The target was a YlxR domain-containing protein from Bacteria, and the sequence used may be one domain of a longer protein. The binder was a nanobody of 118 residues. No binding experiment stands behind this account: the structures and the outcomes were all computed.

Target sequence: MAEVTNKSRPRHVPQRTCVACRRTTVKRDLVRIVRTPEGTVEIDASGKKSGRGAYLCRAQQCWQSALKKERLDYALKTKLTPAEKEALLQYAHSLPAQSEEG

Starting nanobody: EVQLQASGGGLVQPGGSLRLSCAASGITTIPAVMSWYRQAPGKQREVVATIDTGLTPNYQDSVEGRFTISRDMAKNTVYLQMNSLKPEDTAVYFCNALPTSGGLNLYWGQGTQVTVSS

Computed backbone of the complex, before any changes:
């Protein structure tokens, strides 16, 4: 990791960690879920929405795991309703079953 | 405000075909995913097929090869062509659309009954 040294990179490439599988990769390879200041939970495709964010891989298994184990609830500091969980799983059904890079 | 109207169900014999359609209204952005679900008596509602903005479909294993999902992006309408129908396809079929703005809400309007019986 380019953690302590000034020698690592000529520019910063933002990375985030999947709350389900704990992989760290570039931010654009993950899906951001956000709890907005208004308290709504949304999928943040643009990365521009204000609020507390959490990231998941583009893989169904990560979404299923995060929802089953309430890891997304913890990361967003909220209690997802059954309706919200259903919507997130519907989105996940459109993703590959497993990460292509995994 | 978001409303979905599913139609096209009916009673058919095994081996028959039906075409379902579902229009979504009140959506301000193109939905990321549109989907068909079904619920048989005594069972939980299950996903049948999904289609994203790239028109990439995904199917439940039991319907792949027999069902075809398609989508009209301009009309926010999703279709399900159901061929080679079997008695186990008997269920109420629902559609939904997943907007990515204004919260994560799946609107479940009235479904359409599909009955496959000899």
């Amino acid at each position: 990791m380019a953690e302590v040294t000034n020698k690592s990179r000529p520019r910063h490439v933002p990375q985030r960690t999947c709350v389900a599988c704990r992989r760290t990769t570039v931010k654009r390879d993950l899906v951001r879920i956000v709890r907005t200041p208004e308290g709504t939970v949304e999928i943040d495709a643009s990365g521009k929405k204000s609020g507390r964010g959490a990231y998941l891989c583009r893989a169904q298994q990560c979404w299923q795991s995060a929802l089953k184990k309430e890891r997304l609830d913890y990361a967003l500091k909220t209690k997802l309703t059954p309706a919200e969980k259903e919507a997130l799983l519907q989105y996940a059904h459109s993703l590959p079953a497993q990460s292509e890079e995994g | 405000e978001v409303q979905l109207q599913a139609s096209g169900g009916g009673l058919v014999q095994p081996g028959g075909s039906l075409r379902l359609s579902c229009a979504a209204s009140g959506i301000t952005t193109i939905p990321a995913v549109m989907s068909w679900y079904r619920q048989a008596p005594g069972k939980q509602r299950e996903v049948v097929a999904t289609i994203d903005t790239g028109l990439t479909p995904n199917y439940q294993d039991s319907v792949e090869g027999r069902f075809t999902i398609s989508r009209d992006m301009a009309k926010n309408t999703v279709y399900l062509q159901m061929n080679s129908l079997k008695p186990e396809d008997t269920a109420v079929y629902f559609c939904n659309a997943l907007p990515t703005s204004g919260g994560l809400n799946l609107y479940w309007g009235q479904g359409t009954q599909v009955t496959v019986s000899s």

Residues are numbered sequentially along each chain, not by an antibody scheme.

The site on the target combined a helical face, running from Ala83 to Ser94 and ending at Leu95, with a strand from Thr40 to Ile43. The helix offered small and greasy residues (Ala87, Leu88), acids (Glu84, Glu86), and a polar and aromatic end (Gln90, Tyr91, His93).

In the starting nanobody, CDR3 did most of the modelled work. Its Leu104 packed against both strand and helix, touching Val41, Glu42, Ile43, Glu84, Ala87 and Leu88, and its backbone hydrogen-bonded to that of Val41. Leu98 and Leu106 covered the helix around Ala87. In CDR1, Val33 lay on Tyr91 and Ser94, while Ser35 hydrogen-bonded to Gln90. Framework Arg45 formed a salt bridge with Glu86.

Each design below was compared with the working design, which was replaced only when a new one scored higher.

### Design 1: L98H/L104P

This pair of CDR3 mutations scored far below the starting nanobody, which remained the working design. Leu98 had packed on the target's Ala87 and Tyr91, and Leu104 had filled the groove between strand and helix. With His98 and Pro104 the model could not place the binder reliably, so no new contacts can be described. Proline lacks the backbone NH of other residues and is a poorer filler than leucine, which may have hurt at 104, but the two changes were not separated.

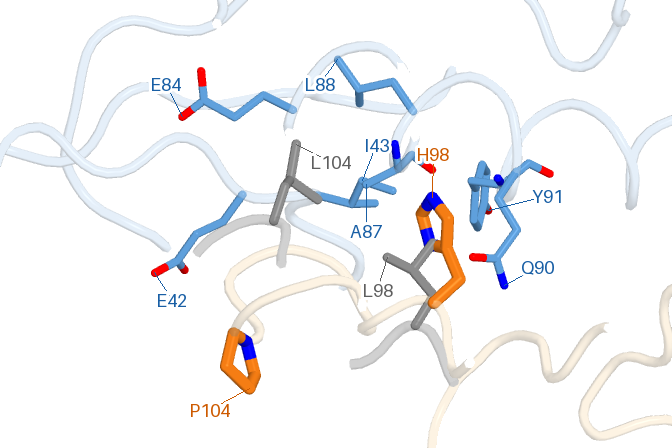
L98H/L104P laid onto the earlier design's pose, with the old side chains in gray, the new ones in orange and target residues including Ile43, Ala87, Leu88 and Tyr91 in blue. Throughout, dashed lines are the polar contacts of just the one model drawn; the text counts only contacts that most of the models share.

### Design 2: V33H/S35R

By the score, these two CDR1 mutations were far inferior, and the working design stood. Val33 had rested on the target's Tyr91 and Ser94, and the small Ser35 had hydrogen-bonded to Gln90. No dependable pose came back for His33 and Arg35. A likely factor is size, since arginine is far larger than the serine it replaced.

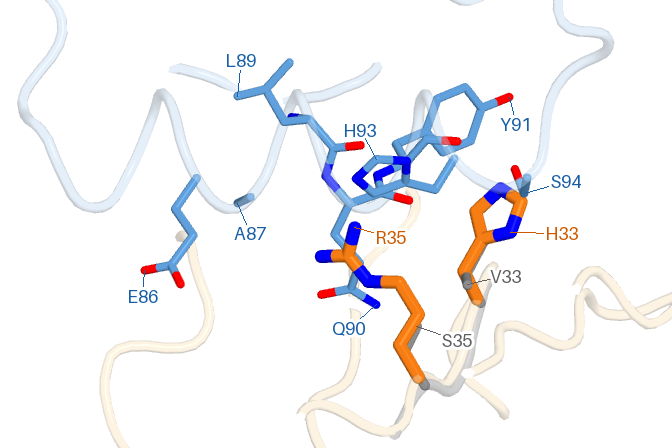
V33H/S35R laid onto the earlier design's pose, near target residues Gln90, Tyr91, His93 and Ser94.

### Design 3: N105R/L106V

Scoring above the starting nanobody, this CDR3 pair became the working design, so Arg105 and Val106 were carried forward. Asn105 had made no lasting contact, and Arg105 only grazed the target's Ala87. Val106 kept the packing of Leu106 on Ala87 and Gln90 but gave up Glu86, and the hydrogen bond from Ser35 to Gln90 disappeared. The contacts, fewer if anything, do not explain the gain.

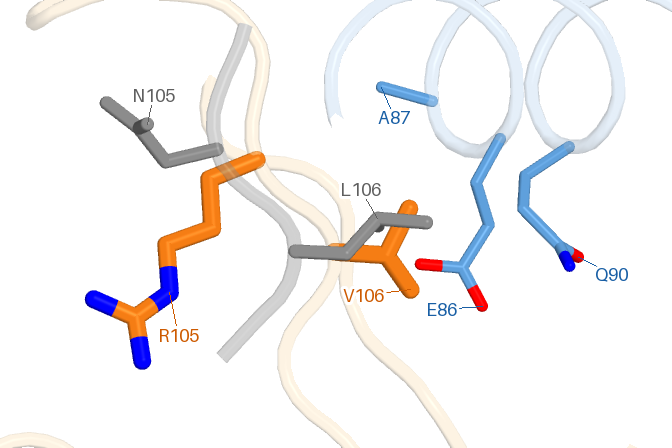
N105R/L106V beside target residues Glu86, Ala87 and Gln90.

### Design 4: G103R/L104N

The score fell far below that of the working design, and neither CDR3 mutation was kept. Gly103 had lightly touched the target's Val41 and Glu42, next to the well-buried Leu104. The model offered no credible placement for Arg103 and Asn104. Asparagine is polar and smaller than leucine, so it was probably a poor substitute among Val41, Ile43, Ala87 and Leu88, though Arg103 may also have contributed.

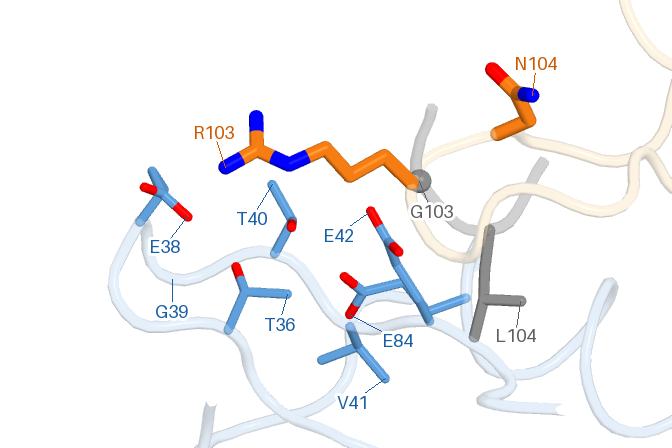
G103R/L104N laid onto the earlier design's pose, near target residues Thr40, Val41, Glu42 and Glu84.

### Design 5: V33S/G103A

Mutating one residue in CDR1 and one in CDR3 left the score essentially level, and the working design was retained. Ser33 exchanged the packing of Val33 on the target's Tyr91 and Ser94 for a hydrogen bond to Gln90. Ala103 grazed Val41 and Glu42 just as glycine had. Ser35 regained its bond to Gln90, while Tyr37 lost its packing there. The polar contact gained may roughly have offset the greasy contact lost.

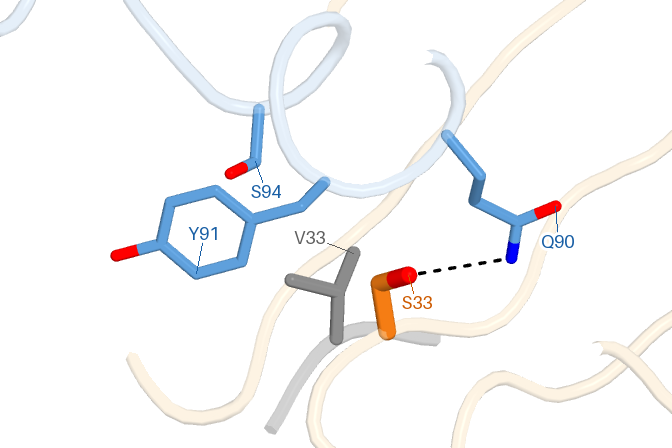
V33S, the CDR1 mutation of this design, beside target residues Gln90, Tyr91 and Ser94.

### Design 6: N58Y/R105N

This design, with a CDR2 mutation and a return to asparagine at 105, was inferior by the score, and the working design held. The side chain of Asn58 had hydrogen-bonded to the backbone of the target's Leu95; Tyr58 packed on His93 instead. Asn105 lost the faint touch of Arg105 on Ala87. Elsewhere, Val33 came off Ser94 and Tyr37 off Gln90. The new aromatic contact apparently did not repay these losses, but the two mutations cannot be judged apart.

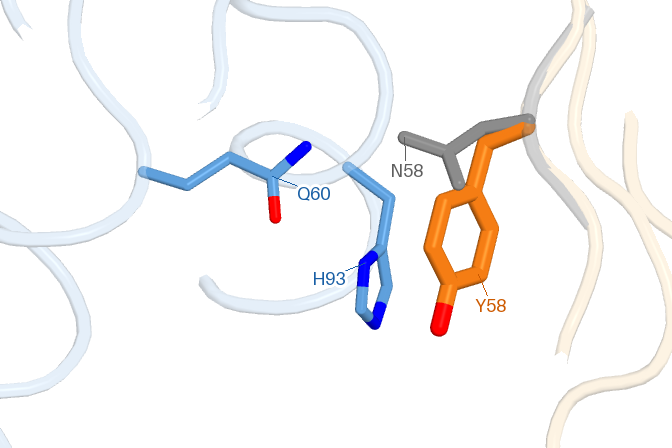
N58Y with the old binder laid onto the new pose, near target residues Gln60 and His93.

### Design 7: L98V/G103Y

Here the score rose far above that of the working design, and both CDR3 mutations, Val98 and Tyr103, were carried forward. Val98 still packed on the target's Ala87, adding Gln90 and losing Tyr91. Tyr103 made no lasting contact of its own. Around them, Ala32 now packed on Tyr91, Asn96 packed on Gln90, and Ser35 recovered its hydrogen bond to Gln90. The shorter valine may have let neighboring residues settle closer, but the share due to Tyr103 is unknown.

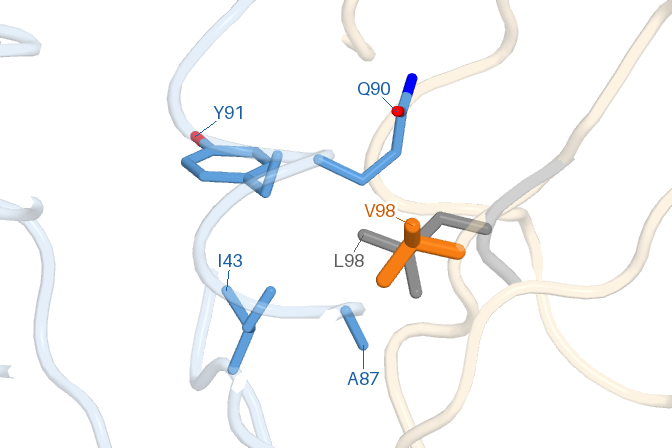
L98V near target residues Ile43, Ala87, Gln90 and Tyr91.

### Design 8: L104M/R105I

Substituting these adjacent CDR3 residues gave a score far below the working design, which was left unchanged. Met104 kept every target contact of Leu104, on Val41, Ile43, Glu84, Ala87 and Leu88, and added Glu42. Ile105 touched Ala83 and Ala87 as lightly as Arg105 had. The contact lists therefore do not account for so large a drop.

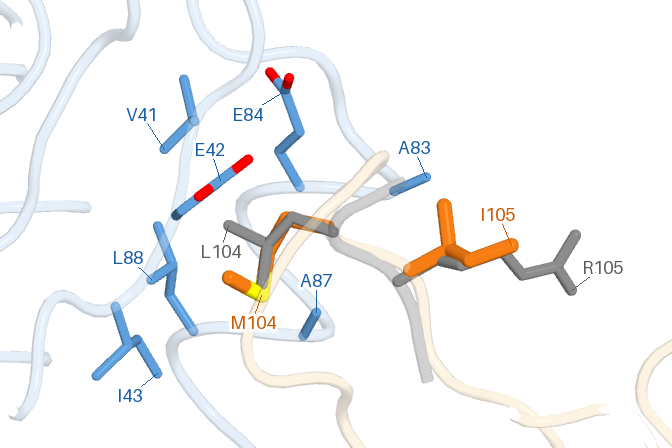
L104M/R105I among target residues Val41, Ile43, Glu84, Ala87 and Leu88.

### Design 9: T29S/P99I

One mutation in CDR1 and one in CDR3 produced a design superior by the score, and Ser29 and Ile99 entered the working design. Neither position touched the target before or after. The changes appeared next door: Thr100 packed on the target's Ile43 and paired with it backbone to backbone, and Tyr37 packed on His93. In exchange, Ser35 lost its hydrogen bond to Gln90, Asp52 its salt bridge with Arg58, and Asn96 its packing on Gln90. Replacing proline may have freed the loop to reach the strand, an inference the pairing leaves untested.

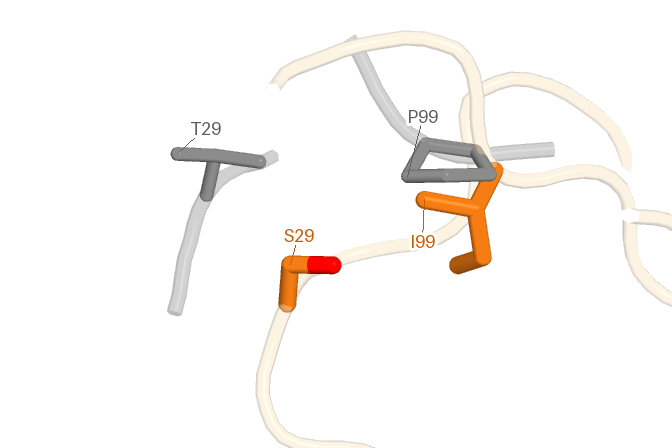
T29S/P99I, with no target residue close enough to be drawn.

### Design 10: Y103L/R105N

These CDR3 mutations together scored below the working design and were not adopted. Leu103 grazed the target's Val41 and Glu42 exactly as Tyr103 had, and Asn105 touched Ala87 and Ala83 faintly. The visible losses lay elsewhere: Thr100 no longer packed on Tyr91, and Trp108 lost its hydrogen bond to Glu86. Those losses may account for the lower score, though not for which mutation caused it.

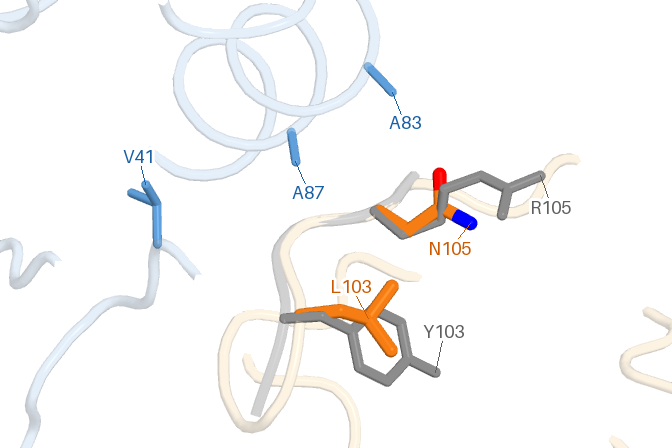
Y103L/R105N near target residues Val41, Ala83 and Ala87.

### Design 11: Y103V/L104I

Far inferior by the score, this CDR3 pair left the working design as it was. Val103 shifted its contact to the target's Thr40. Ile104 paired its backbone with that of Val41 and packed on Ile43, Ala87 and Leu88, but lost the packing of Leu104 on Val41, Glu42 and Glu84. Two backbone hydrogen bonds also went, from Thr100 to Ile43 and from Gly102 to Glu42, and Val98 left Ala87. Isoleucine is as greasy as leucine but branched differently, so shape may have mattered at 104.

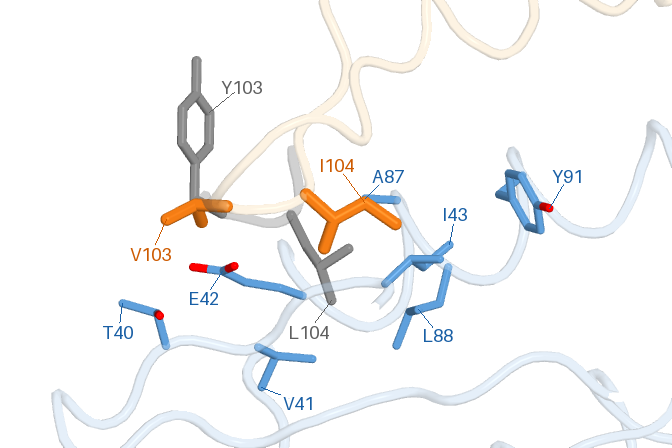
Y103V/L104I near target residues Thr40, Val41, Ile43, Ala87 and Leu88.

### Design 12: V98L/V106L

Restoring leucine at both CDR3 positions lowered the score, and the valines stayed. Leu98 touched the same target residues as Val98: Ala87, Gln90 and Tyr91. Leu106 held Glu86 and Gln90 but not Ala87. Ser35 regained its hydrogen bond to Gln90, yet Ala32 came off Tyr91 and Tyr37 lost both its hydrogen bond to His93 and its packing there. The bulkier leucines may have pushed these neighbors away.

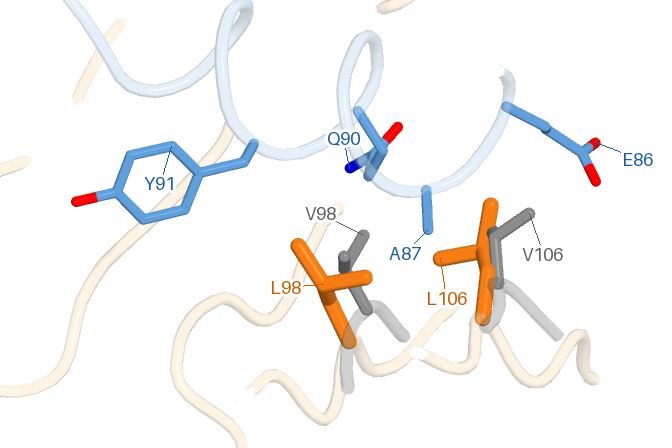
V98L/V106L beside target residues Glu86, Ala87, Gln90 and Tyr91.

### Design 13: N58P/L104F

With one mutation in CDR2 and one in CDR3, this design scored far below the working design, which persisted. Asn58 had lightly touched the target's His93, Ser94 and Leu95, and Leu104 had packed on Val41, Glu42, Glu84 and Leu88. The modelled complex was too uncertain to read. Phenylalanine is greasy but larger than leucine, and may not have fitted the same space.

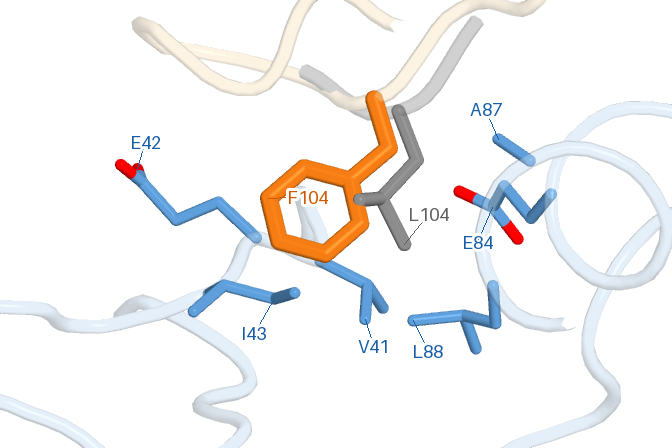
L104F laid onto the earlier design's pose, among target residues Val41, Ile43, Glu84, Ala87 and Leu88.

### Design 14: G102P/L104W

The result was again far inferior by the score, and nothing changed in the working design. Gly102 had used its backbone to hydrogen-bond to the target's Glu42, two residues before the packed Leu104. No pose for Pro102 and Trp104 could be trusted. Tryptophan's bulk and proline's stiffness are both plausible causes.

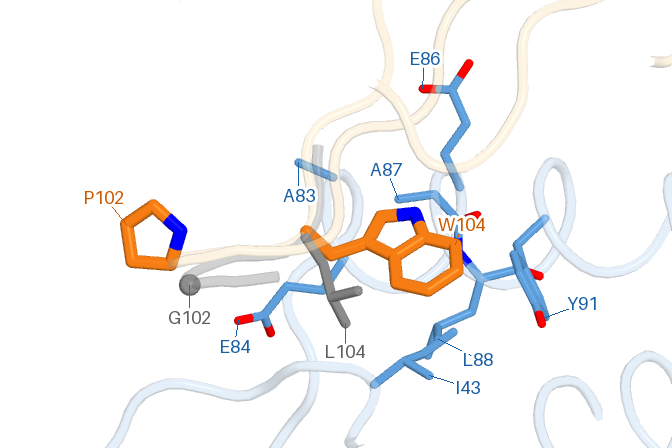
G102P/L104W laid onto the earlier design's pose, near target residues Ile43, Glu84, Ala87 and Leu88.

### Design 15: L104Q/R105N

This CDR3 pair finished far below the working design in score and was dropped. Leu104 had packed on the target's Val41, Glu42, Glu84 and Leu88, whereas Arg105 had only brushed Ala87. The model failed to settle Gln104 and Asn105 into a convincing pose. Glutamine is close to leucine in size but polar, which suggests that a greasy side chain was needed.

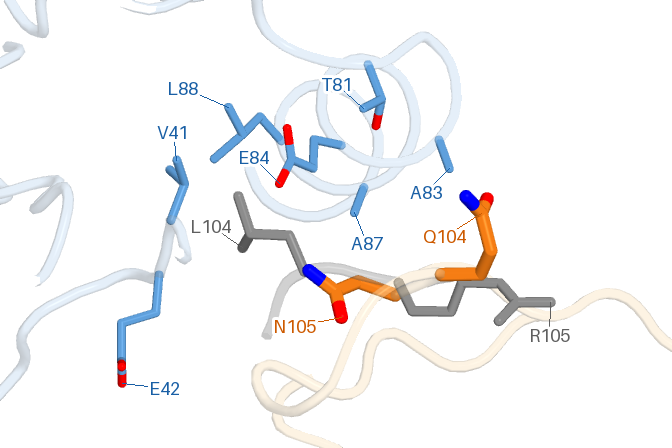
L104Q/R105N laid onto the earlier design's pose, near target residues Val41, Glu84, Ala87 and Leu88.

### Design 16: T100N/L104D

Scored far below the working design, these two CDR3 mutations were rejected. Thr100 had packed on the target's Ile43 and Tyr91 and paired its backbone with Ile43, while Leu104 had kept its usual packing. Asn100 and Asp104 yielded no reliable pose. A negative charge at 104, close to Glu42 and Glu84, would be expected to repel.

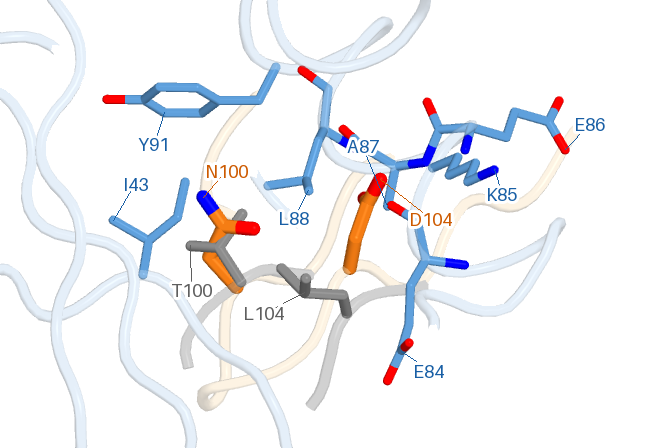
T100N/L104D laid onto the earlier design's pose, near target residues Ile43, Glu84, Leu88 and Tyr91.

### Overall result

The best design overall was the one reached with T29S/P99I. It carried six mutations relative to the start, T29S, L98V, P99I, G103Y, N105R and L106V, and scored far above it.

Best design: EVQLQASGGGLVQPGGSLRLSCAASGITSIPAVMSWYRQAPGKQREVVATIDTGLTPNYQDSVEGRFTISRDMAKNTVYLQMNSLKPEDTAVYFCNAVITSGYLRVYWGQGTQVTVSS

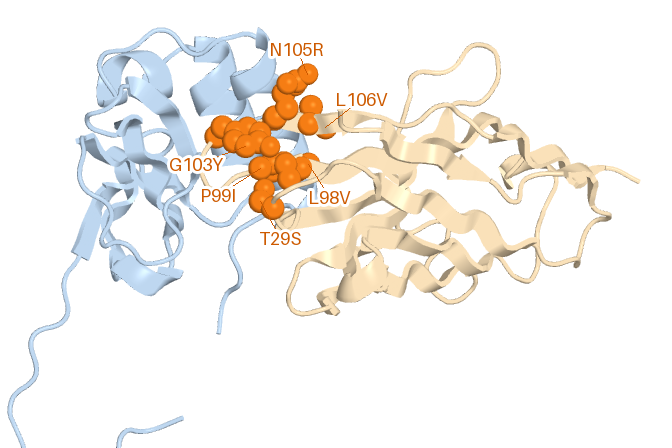
The whole complex, with the target in pale blue, the binder in pale orange and the side chains that differ from the start as orange spheres.

### What this target wants from a binder

The predictions favor a CDR3 that bridges the target's strand and helix. Position 104 carried the center of that contact, and leucine was preferred: proline, asparagine, methionine, isoleucine, phenylalanine, tryptophan, glutamine and aspartate all scored far lower, though always alongside a second mutation. A greasy side chain of leucine's particular shape seems safest there, and polar or charged ones are best avoided.

Against Ala87 and Gln90, valine was favored at 98 and 106. Both valines arrived with other mutations, and the return to leucine was tried only at both positions together. Thr100 and Gly102 are worth keeping for their backbone bonds to Ile43 and Glu42, although their replacements were tested only beside changes at 104.

At 103, tyrosine came with the largest gain, and leucine, valine and arginine each appeared in lower-scoring pairs; alanine in place of glycine was neutral in its pair. Arginine at 105 was never beaten, but its contacts were faint and its own contribution remains unproven.

Toward the helix end, a small residue at 33, valine or serine, and serine at 35 suit Gln90, Tyr91 and Ser94 better than the bulkier His33/Arg35 pair. Asn58 is the cautious choice near His93 and Leu95. Finally, T29S/P99I suggests that residues away from the interface can still matter, perhaps by shaping the loops that touch the target.